The target is a helix-turn-helix transcriptional regulator from Sphingobacterium: MVQLSFTATYIINKIKFLRFVLGISAEQLSANISMSDSYISSVESMANKSQYPHAILIKIADVLGCTVRDFYPPDEILLENDGEYITKTIISLSNLEDVKKVLTGLIDDGYFSKSRAFEDITKYLHINGKPESTVVKKGLEWTIENGLLTMNDGKFIAG

The starting design is a 63-residue minibinder: VSEEELRAKYEEAKEESDDWELVQQWKILFRRYLLRRRAGNEEGAERFARENMAQLEEFLASQ

The site includes the target's helical residues Val21, Leu22, Asp62, Val63, Leu64, Asp109 and Tyr124, and its loop residues Ile24, Gly65, Cys66, Thr67, Gly110, Tyr111, Lys114 and Arg116. All structures and outcomes here are computed, with no experimental confirmation.

Every swap is made in the binder. Each mutant is built from and compared with the parent, meaning the best design so far.

## Mutant 1

The starting design has no reliable placement on the target, so its contacts are unknown. What verdict would you give p.Gln24Phe with p.Leu35Met, both in helix 2?

Prediction: Unfavourable; computed binding goes down. The mutant is not reliably placed either, so no contact explains the drop.

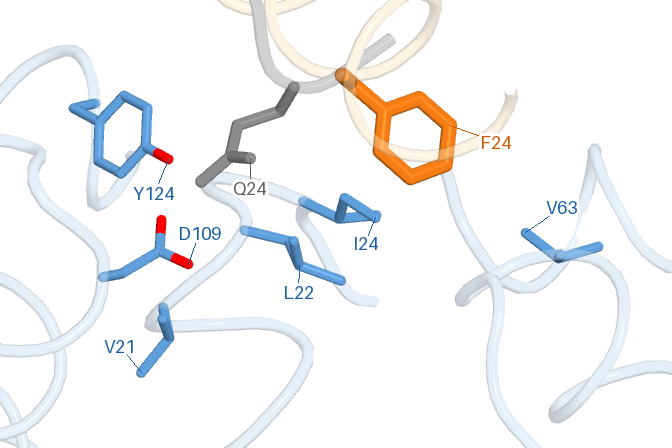
The p.Gln24Phe swap, old side chain gray and new orange, with target residues including Val21, Leu22 and Asp109 in blue. Here and below, any dashes link polar atoms that lie close in one sampled model; the text follows the consensus of the predictions, so the two can differ.

## Mutant 2

Binder Trp20, in helix 2, has no assignable partner. Does p.Trp20Phe retain, exceed or fall short of the parent's modelled binding?

Prediction: It falls short. The ring shrinks and loses its hydrogen-bond donor, but without a dependable pose the cause stays open.

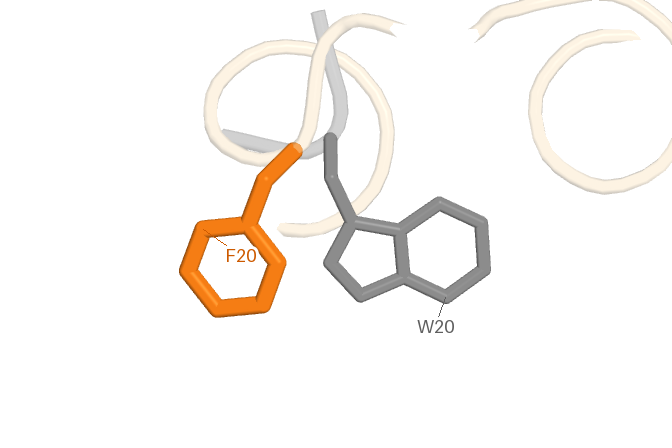
The p.Trp20Phe swap, with the parent laid onto the mutant's pose and no target residue near enough to draw.

## Mutant 3

Good or bad for binding: p.Arg31Thr, at a helix 2 position whose contacts are unknown?

Prediction: Bad. Placement remains uncertain. Threonine removes a positive charge and suits helices less well, and either might matter.

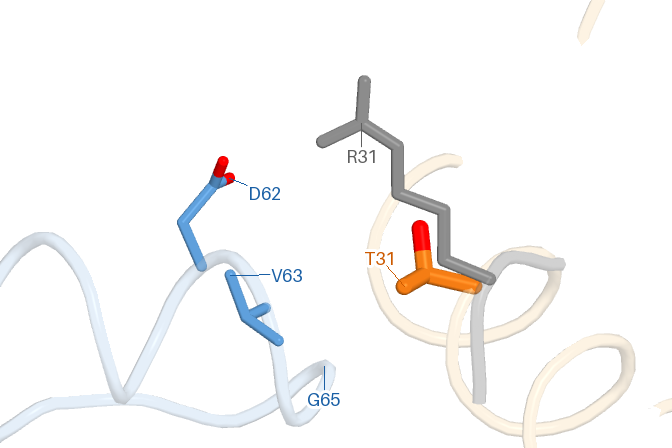
The p.Arg31Thr swap near target Asp62, Val63 and Gly65, with the parent laid onto the mutant's pose.

## Mutant 4

How do p.Glu16Gln in helix 1 and p.Arg32Ala in helix 2, neither position having known partners, alter recognition of the target?

Prediction: Recognition worsens. Two charges disappear, but there is still no trustworthy interface to show why that hurts.

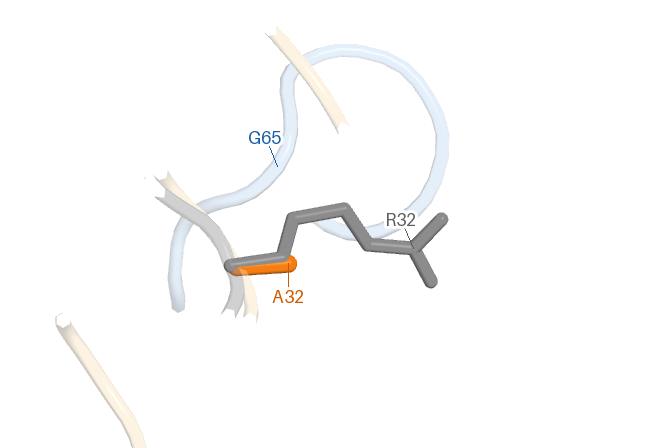
The p.Arg32Ala swap near target Gly65, with the parent laid onto the mutant's pose.

## Mutant 5

Binder Ser17, in the loop before helix 2, and Gln24 also lack defined contacts. Does p.Ser17Asp with p.Gln24Lys lose or gain affinity?

Prediction: It loses predicted affinity. The pose is again unresolved, and so is the reason.

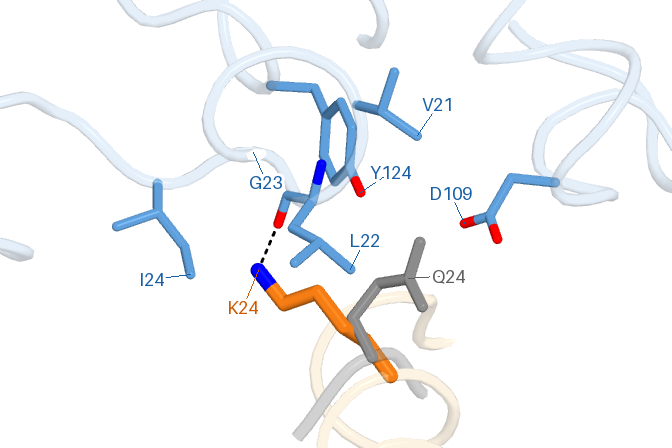
The p.Gln24Lys swap with target Val21, Leu22, Asp109 and Tyr124.

## Mutant 6

Binder Glu21 lies in helix 2, with no established partner. Does p.Glu21Gly make the binder less sticky toward the target?

Prediction: No, it is modelled as stickier, and this mutant becomes the parent. A credible pose appears, with binder Gly21 grazing target Tyr124. Removing a bulky, charged side chain probably lets the helix approach closely enough to offset glycine's usual cost to helix stability.

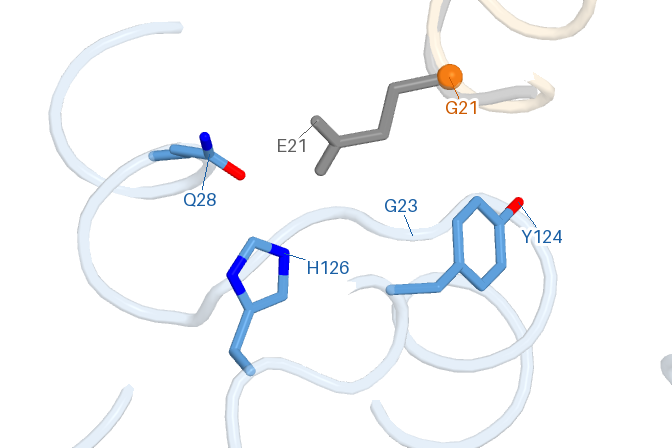
The p.Glu21Gly swap with target Gly23, Gln28, Tyr124 and His126.

## Mutant 7

Binder Lys14, in helix 1, brushes target Lys114. Binder Trp20 hydrogen-bonds to target Asp109 and rests against Gly110, Tyr111 and Tyr124. What is your verdict on p.Lys14Glu with p.Trp20Phe?

Prediction: Strongly unfavourable; computed binding falls sharply. The binder is no longer reliably placed. A smaller ring may grip less well, but the two swaps cannot be separated here.

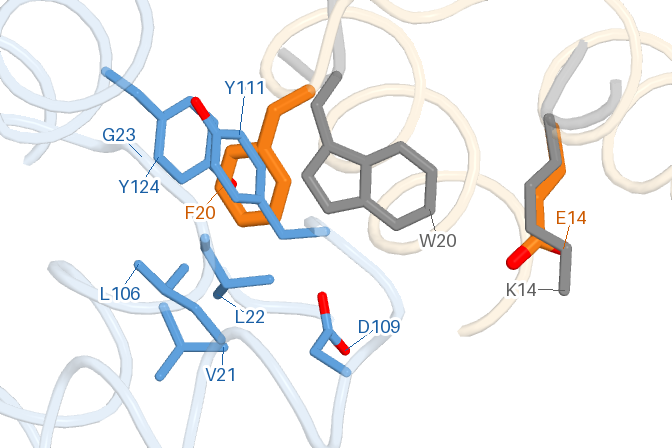
The p.Trp20Phe and p.Lys14Glu mutant laid onto the parent's pose, with target residues including Asp109, Tyr111 and Tyr124.

## Mutant 8

Binder Glu15, in helix 1, makes a backbone hydrogen bond to target Lys114, and binder Lys27, in helix 2, forms a salt bridge with target Asp109. Does p.Glu15Arg with p.Lys27Arg retain, exceed or fall short of the parent's modelled binding?

Prediction: It far exceeds it, and both swaps are carried forward. Both contacts persist, and binder Arg31 gains a hydrogen bond to the backbone of target Gly65. Arginine's broad guanidinium group may pair better with the aspartate and settle the helix, though neither swap can be credited alone.

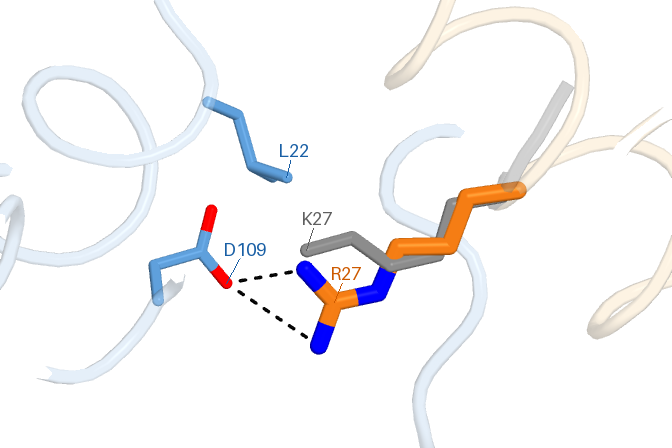
The p.Lys27Arg swap with target Leu22 and Asp109.

## Mutant 9

Binder Ser17 makes a backbone hydrogen bond to target Lys114, while binder Trp20 engages target Asp109, Gly110, Tyr111 and Tyr124. Good or bad for binding: p.Ser17Ala with p.Trp20Phe?

Prediction: Very bad. No dependable pose remains, perhaps because two neighbouring attachment points are disturbed at once.

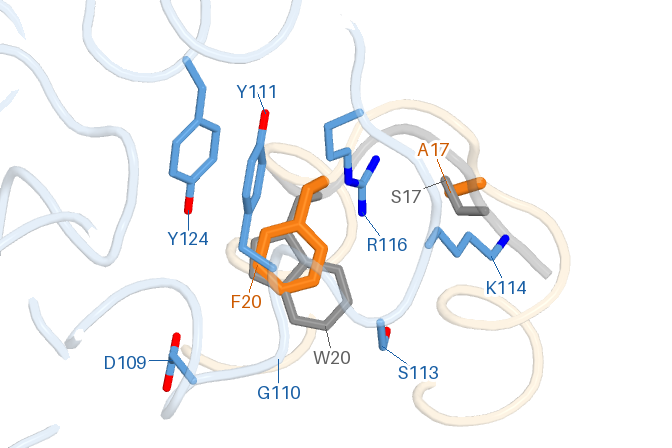
The p.Trp20Phe and p.Ser17Ala swaps with target Asp109, Tyr111, Lys114 and Tyr124.

## Mutant 10

Binder Glu16 only skims target Lys114, and binder Trp20 holds target Asp109 and the tyrosine patch. How does p.Glu16Ala with p.Trp20Phe alter recognition?

Prediction: Recognition worsens greatly. Placement becomes uncertain. The tryptophan has more contacts to lose, but either swap could contribute.

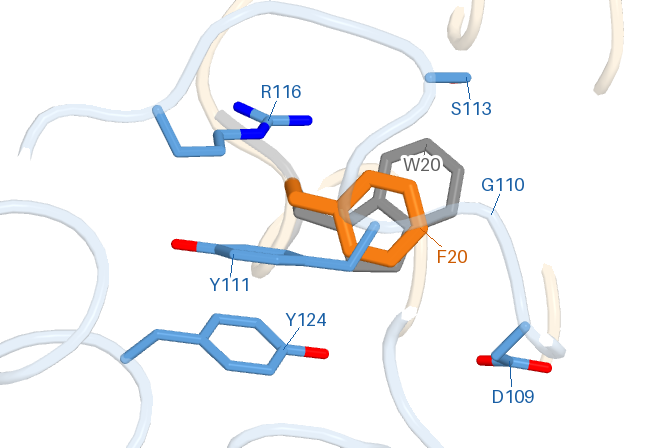
The p.Trp20Phe swap with target Asp109, Gly110, Tyr111 and Tyr124.

## Mutant 11

Binder Gln24 lies against target Leu22 and hydrogen-bonds to Asp109, Tyr124 and the Val21 backbone. Binder Arg36, further along helix 2, forms a salt bridge with target Asp62. Does p.Gln24Met with p.Arg36Gly lose or gain affinity?

Prediction: It loses a great deal of predicted affinity. Binder Met24 keeps only the contact with target Leu22, and binder Gly36 has no lasting partner. Binder Trp20 loses its bond to target Asp109, while binder Leu35 now meets target Thr67. That extra packing probably cannot replace the amide's hydrogen bonds and the charge pair.

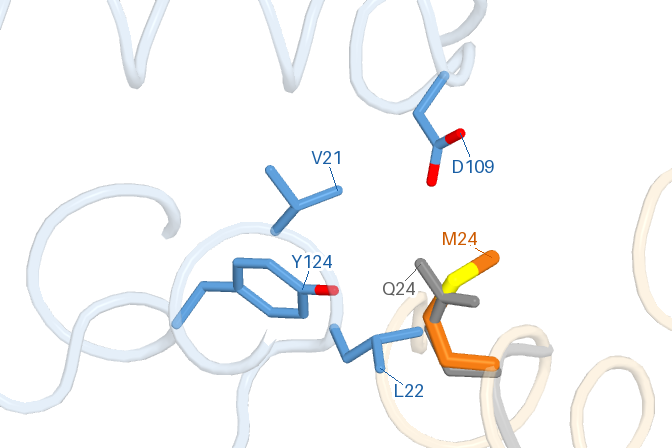
The p.Gln24Met swap with target Val21, Leu22, Asp109 and Tyr124.

## Mutant 12

In helix 2, binder Gly21 grazes target Tyr124 and binder Ile28 leans on target Leu64. Does p.Gly21Arg with p.Ile28Ser make the binder less sticky?

Prediction: Yes, it is expected to be far less sticky. The pose is no longer credible. Arginine may crowd a close approach, and serine may be too small and polar to cover a leucine.

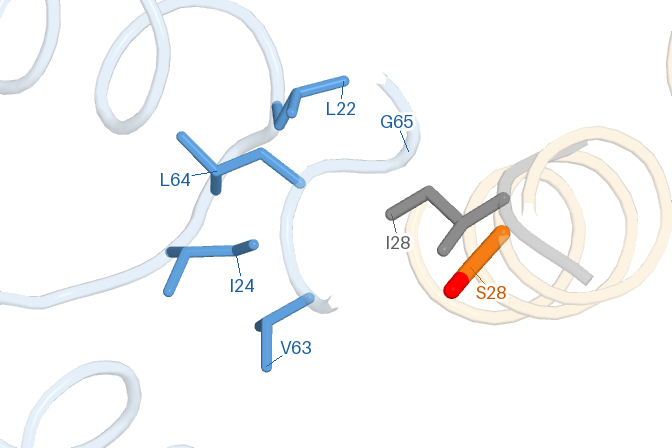
The p.Ile28Ser swap with target Leu22, Ile24, Val63 and Leu64.

## Mutant 13

Binder Ser17 has its backbone hydrogen bond to target Lys114. What verdict would you give p.Ser17Gly?

Prediction: Strongly unfavourable; computed binding drops steeply. Binder Gly17 makes its backbone bond to target Arg116 instead. The serine side chain may hold the loop in a shape that flexible glycine does not maintain.

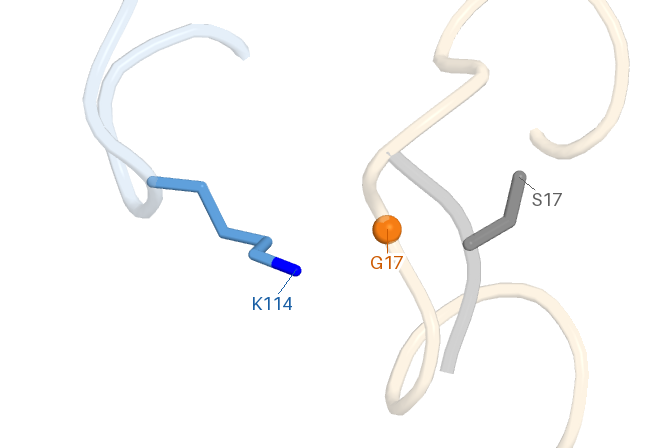
The p.Ser17Gly swap with target Lys114.

## Mutant 14

Binder Asp18, in the loop, forms a salt bridge with target Lys114 and a backbone hydrogen bond to Arg116. Binder Gln24 contacts target Val21, Leu22, Asp109 and Tyr124. Does p.Asp18Glu with p.Gln24Phe retain, exceed or fall short of the parent's modelled binding?

Prediction: It falls far short. No reliable pose survives. Glutamate keeps the charge but adds length, and phenylalanine cannot make the amide's hydrogen bonds, so either could spoil the fit.

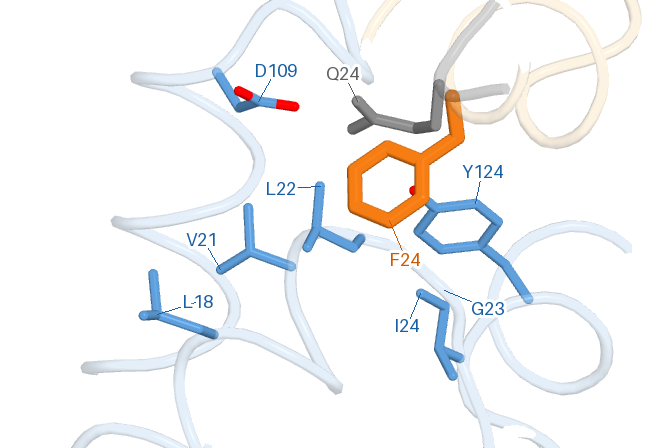
The p.Gln24Phe swap, with the mutant laid onto the parent's pose, near target Val21, Leu22, Asp109 and Tyr124.

## Mutant 15

Binder Ser17 reaches target Lys114 through a backbone hydrogen bond. Good or bad for binding: p.Ser17Ala alone?

Prediction: Very bad. Binder Ala17 merely brushes target Lys114, and binder Trp20 loses its bond to target Asp109. Alanine and glycine both lack serine's hydroxyl, suggesting that this group organises the loop.

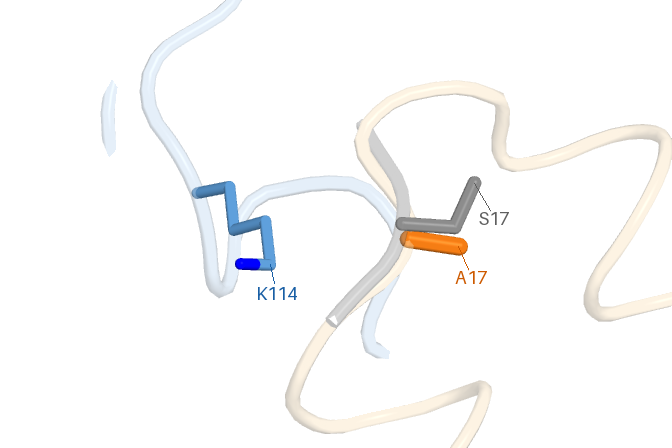
The p.Ser17Ala swap with target Lys114.

## Mutant 16

Binder Glu16 makes only glancing contact with target Lys114. How does p.Glu16Ala alone alter recognition?

Prediction: Recognition worsens. The glancing contact remains, but binder Trp20 loses its bond to target Asp109. Glutamate may offer the lysine a longer-range attraction. The loss is milder than in mutant 10, suggesting that p.Trp20Phe adds harm there.

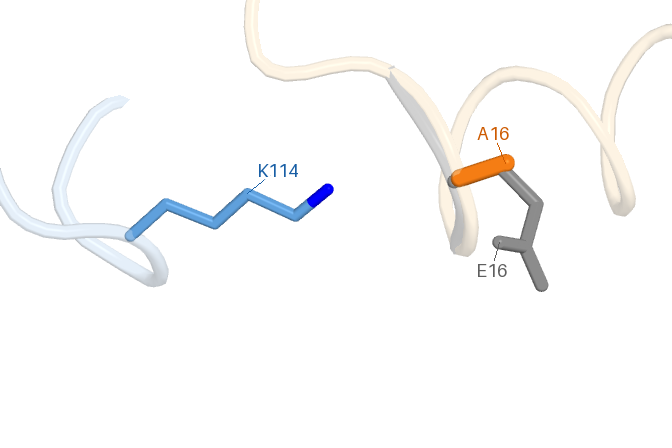
The p.Glu16Ala swap with target Lys114.

## Mutant 17

Binder Trp20 bonds to target Asp109 and covers Gly110, Tyr111 and Tyr124. Does p.Trp20Met lose or gain affinity?

Prediction: It loses predicted affinity heavily. The binder has no convincing placement. Methionine is hydrophobic but flexible, and this patch probably prefers a flat aromatic ring.

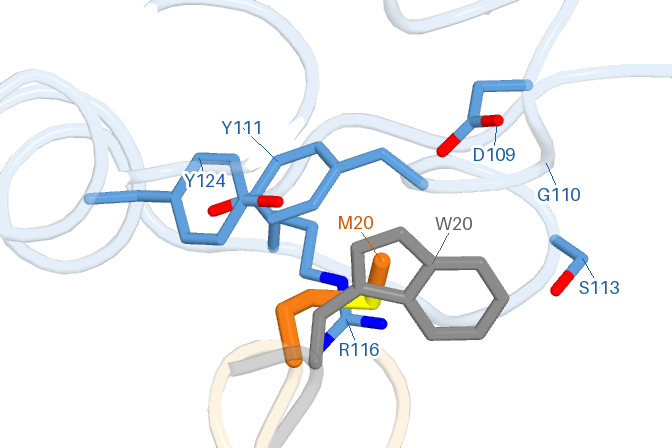
The p.Trp20Met mutant laid onto the parent's pose, with target Asp109, Gly110, Tyr111 and Tyr124.

## Mutant 18

Binder Trp20 has those same contacts, while binder Phe48, in helix 3, has no persistent contact with the target. Does p.Trp20Phe with p.Phe48Leu make the binder less sticky?

Prediction: No, it is modelled as stickier, and both swaps are kept. Binder Phe20 still covers target Gly110, Tyr111 and Tyr124, without the bond to Asp109. Binder Leu48 gains no steady partner, and binder Arg31 loses its hydrogen bond to target Gly65. These contacts do not explain the gain. Every other mutant carrying p.Trp20Phe fares worse than its parent, so leucine may adjust the binder's own packing to suit the smaller ring, but p.Phe48Leu is never tested alone.

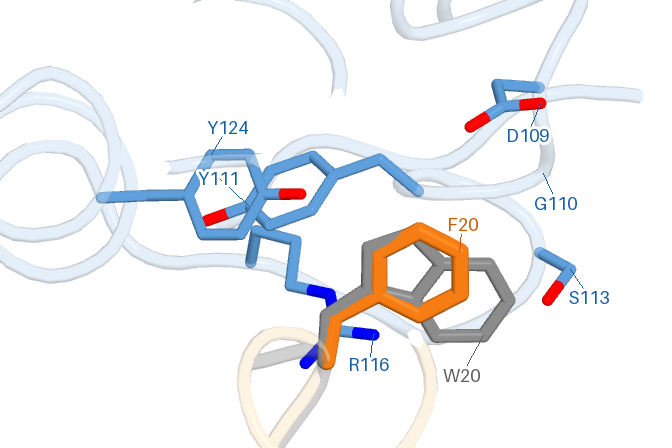
The p.Trp20Phe swap with target Asp109, Gly110, Tyr111 and Tyr124.

## What the target wants

The best design overall carries p.Glu15Arg, p.Trp20Phe, p.Glu21Gly, p.Lys27Arg and p.Phe48Leu. It has a confidently modelled interface and is predicted to bind far better than the starting design.

Its sequence: VSEEELRAKYEEAKRESDDFGLVQQWRILFRRYLLRRRAGNEEGAERLARENMAQLEEFLASQ

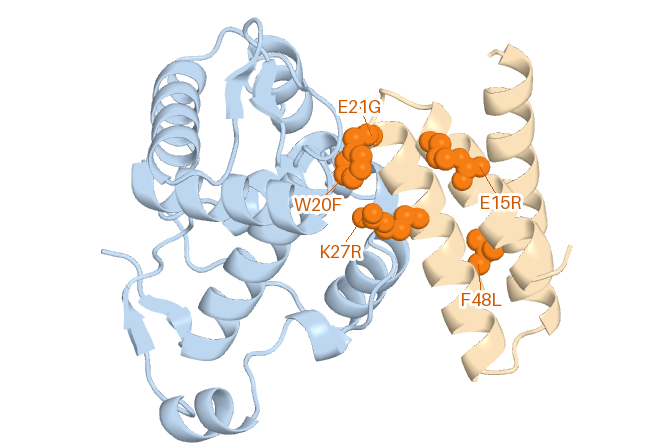
The whole final complex, target pale blue and binder pale orange, with side chains that differ from the start as orange spheres.

The predictions favour an interface carried mainly by binder helix 2. At one end, an aromatic ring at position 20 covers target Gly110, Tyr111 and Tyr124, with a small glycine beside it at 21. Binder Gln24 supplies an amide for target Asp109, Tyr124 and the Val21 backbone, and binder Arg27 pairs with target Asp109. Further along, hydrophobic binder Ile28 covers target Leu22 and Leu64, while binder Arg31 and Leu35 rest on target Gly65 and Cys66. Binder Arg32 and Arg36 offer positive charge to target Asp62. Several of these preferences rest on modelled contacts and paired swaps only.

Ahead of that helix, binder Arg15, Ser17 and Asp18 hold target Lys114 and Arg116 through backbone hydrogen bonds and a salt bridge. Here the predictions favour keeping binder Glu16, Ser17 and Asp18.

They disfavour glycine or alanine at binder position 17, methionine at 20 and long charged side chains at 21. On evidence from paired swaps, they also argue against losing the amide at 24, the hydrophobic bulk at 28 or the charge at 36. Phenylalanine at 20 is favoured only alongside leucine at 48; otherwise the predictions prefer tryptophan.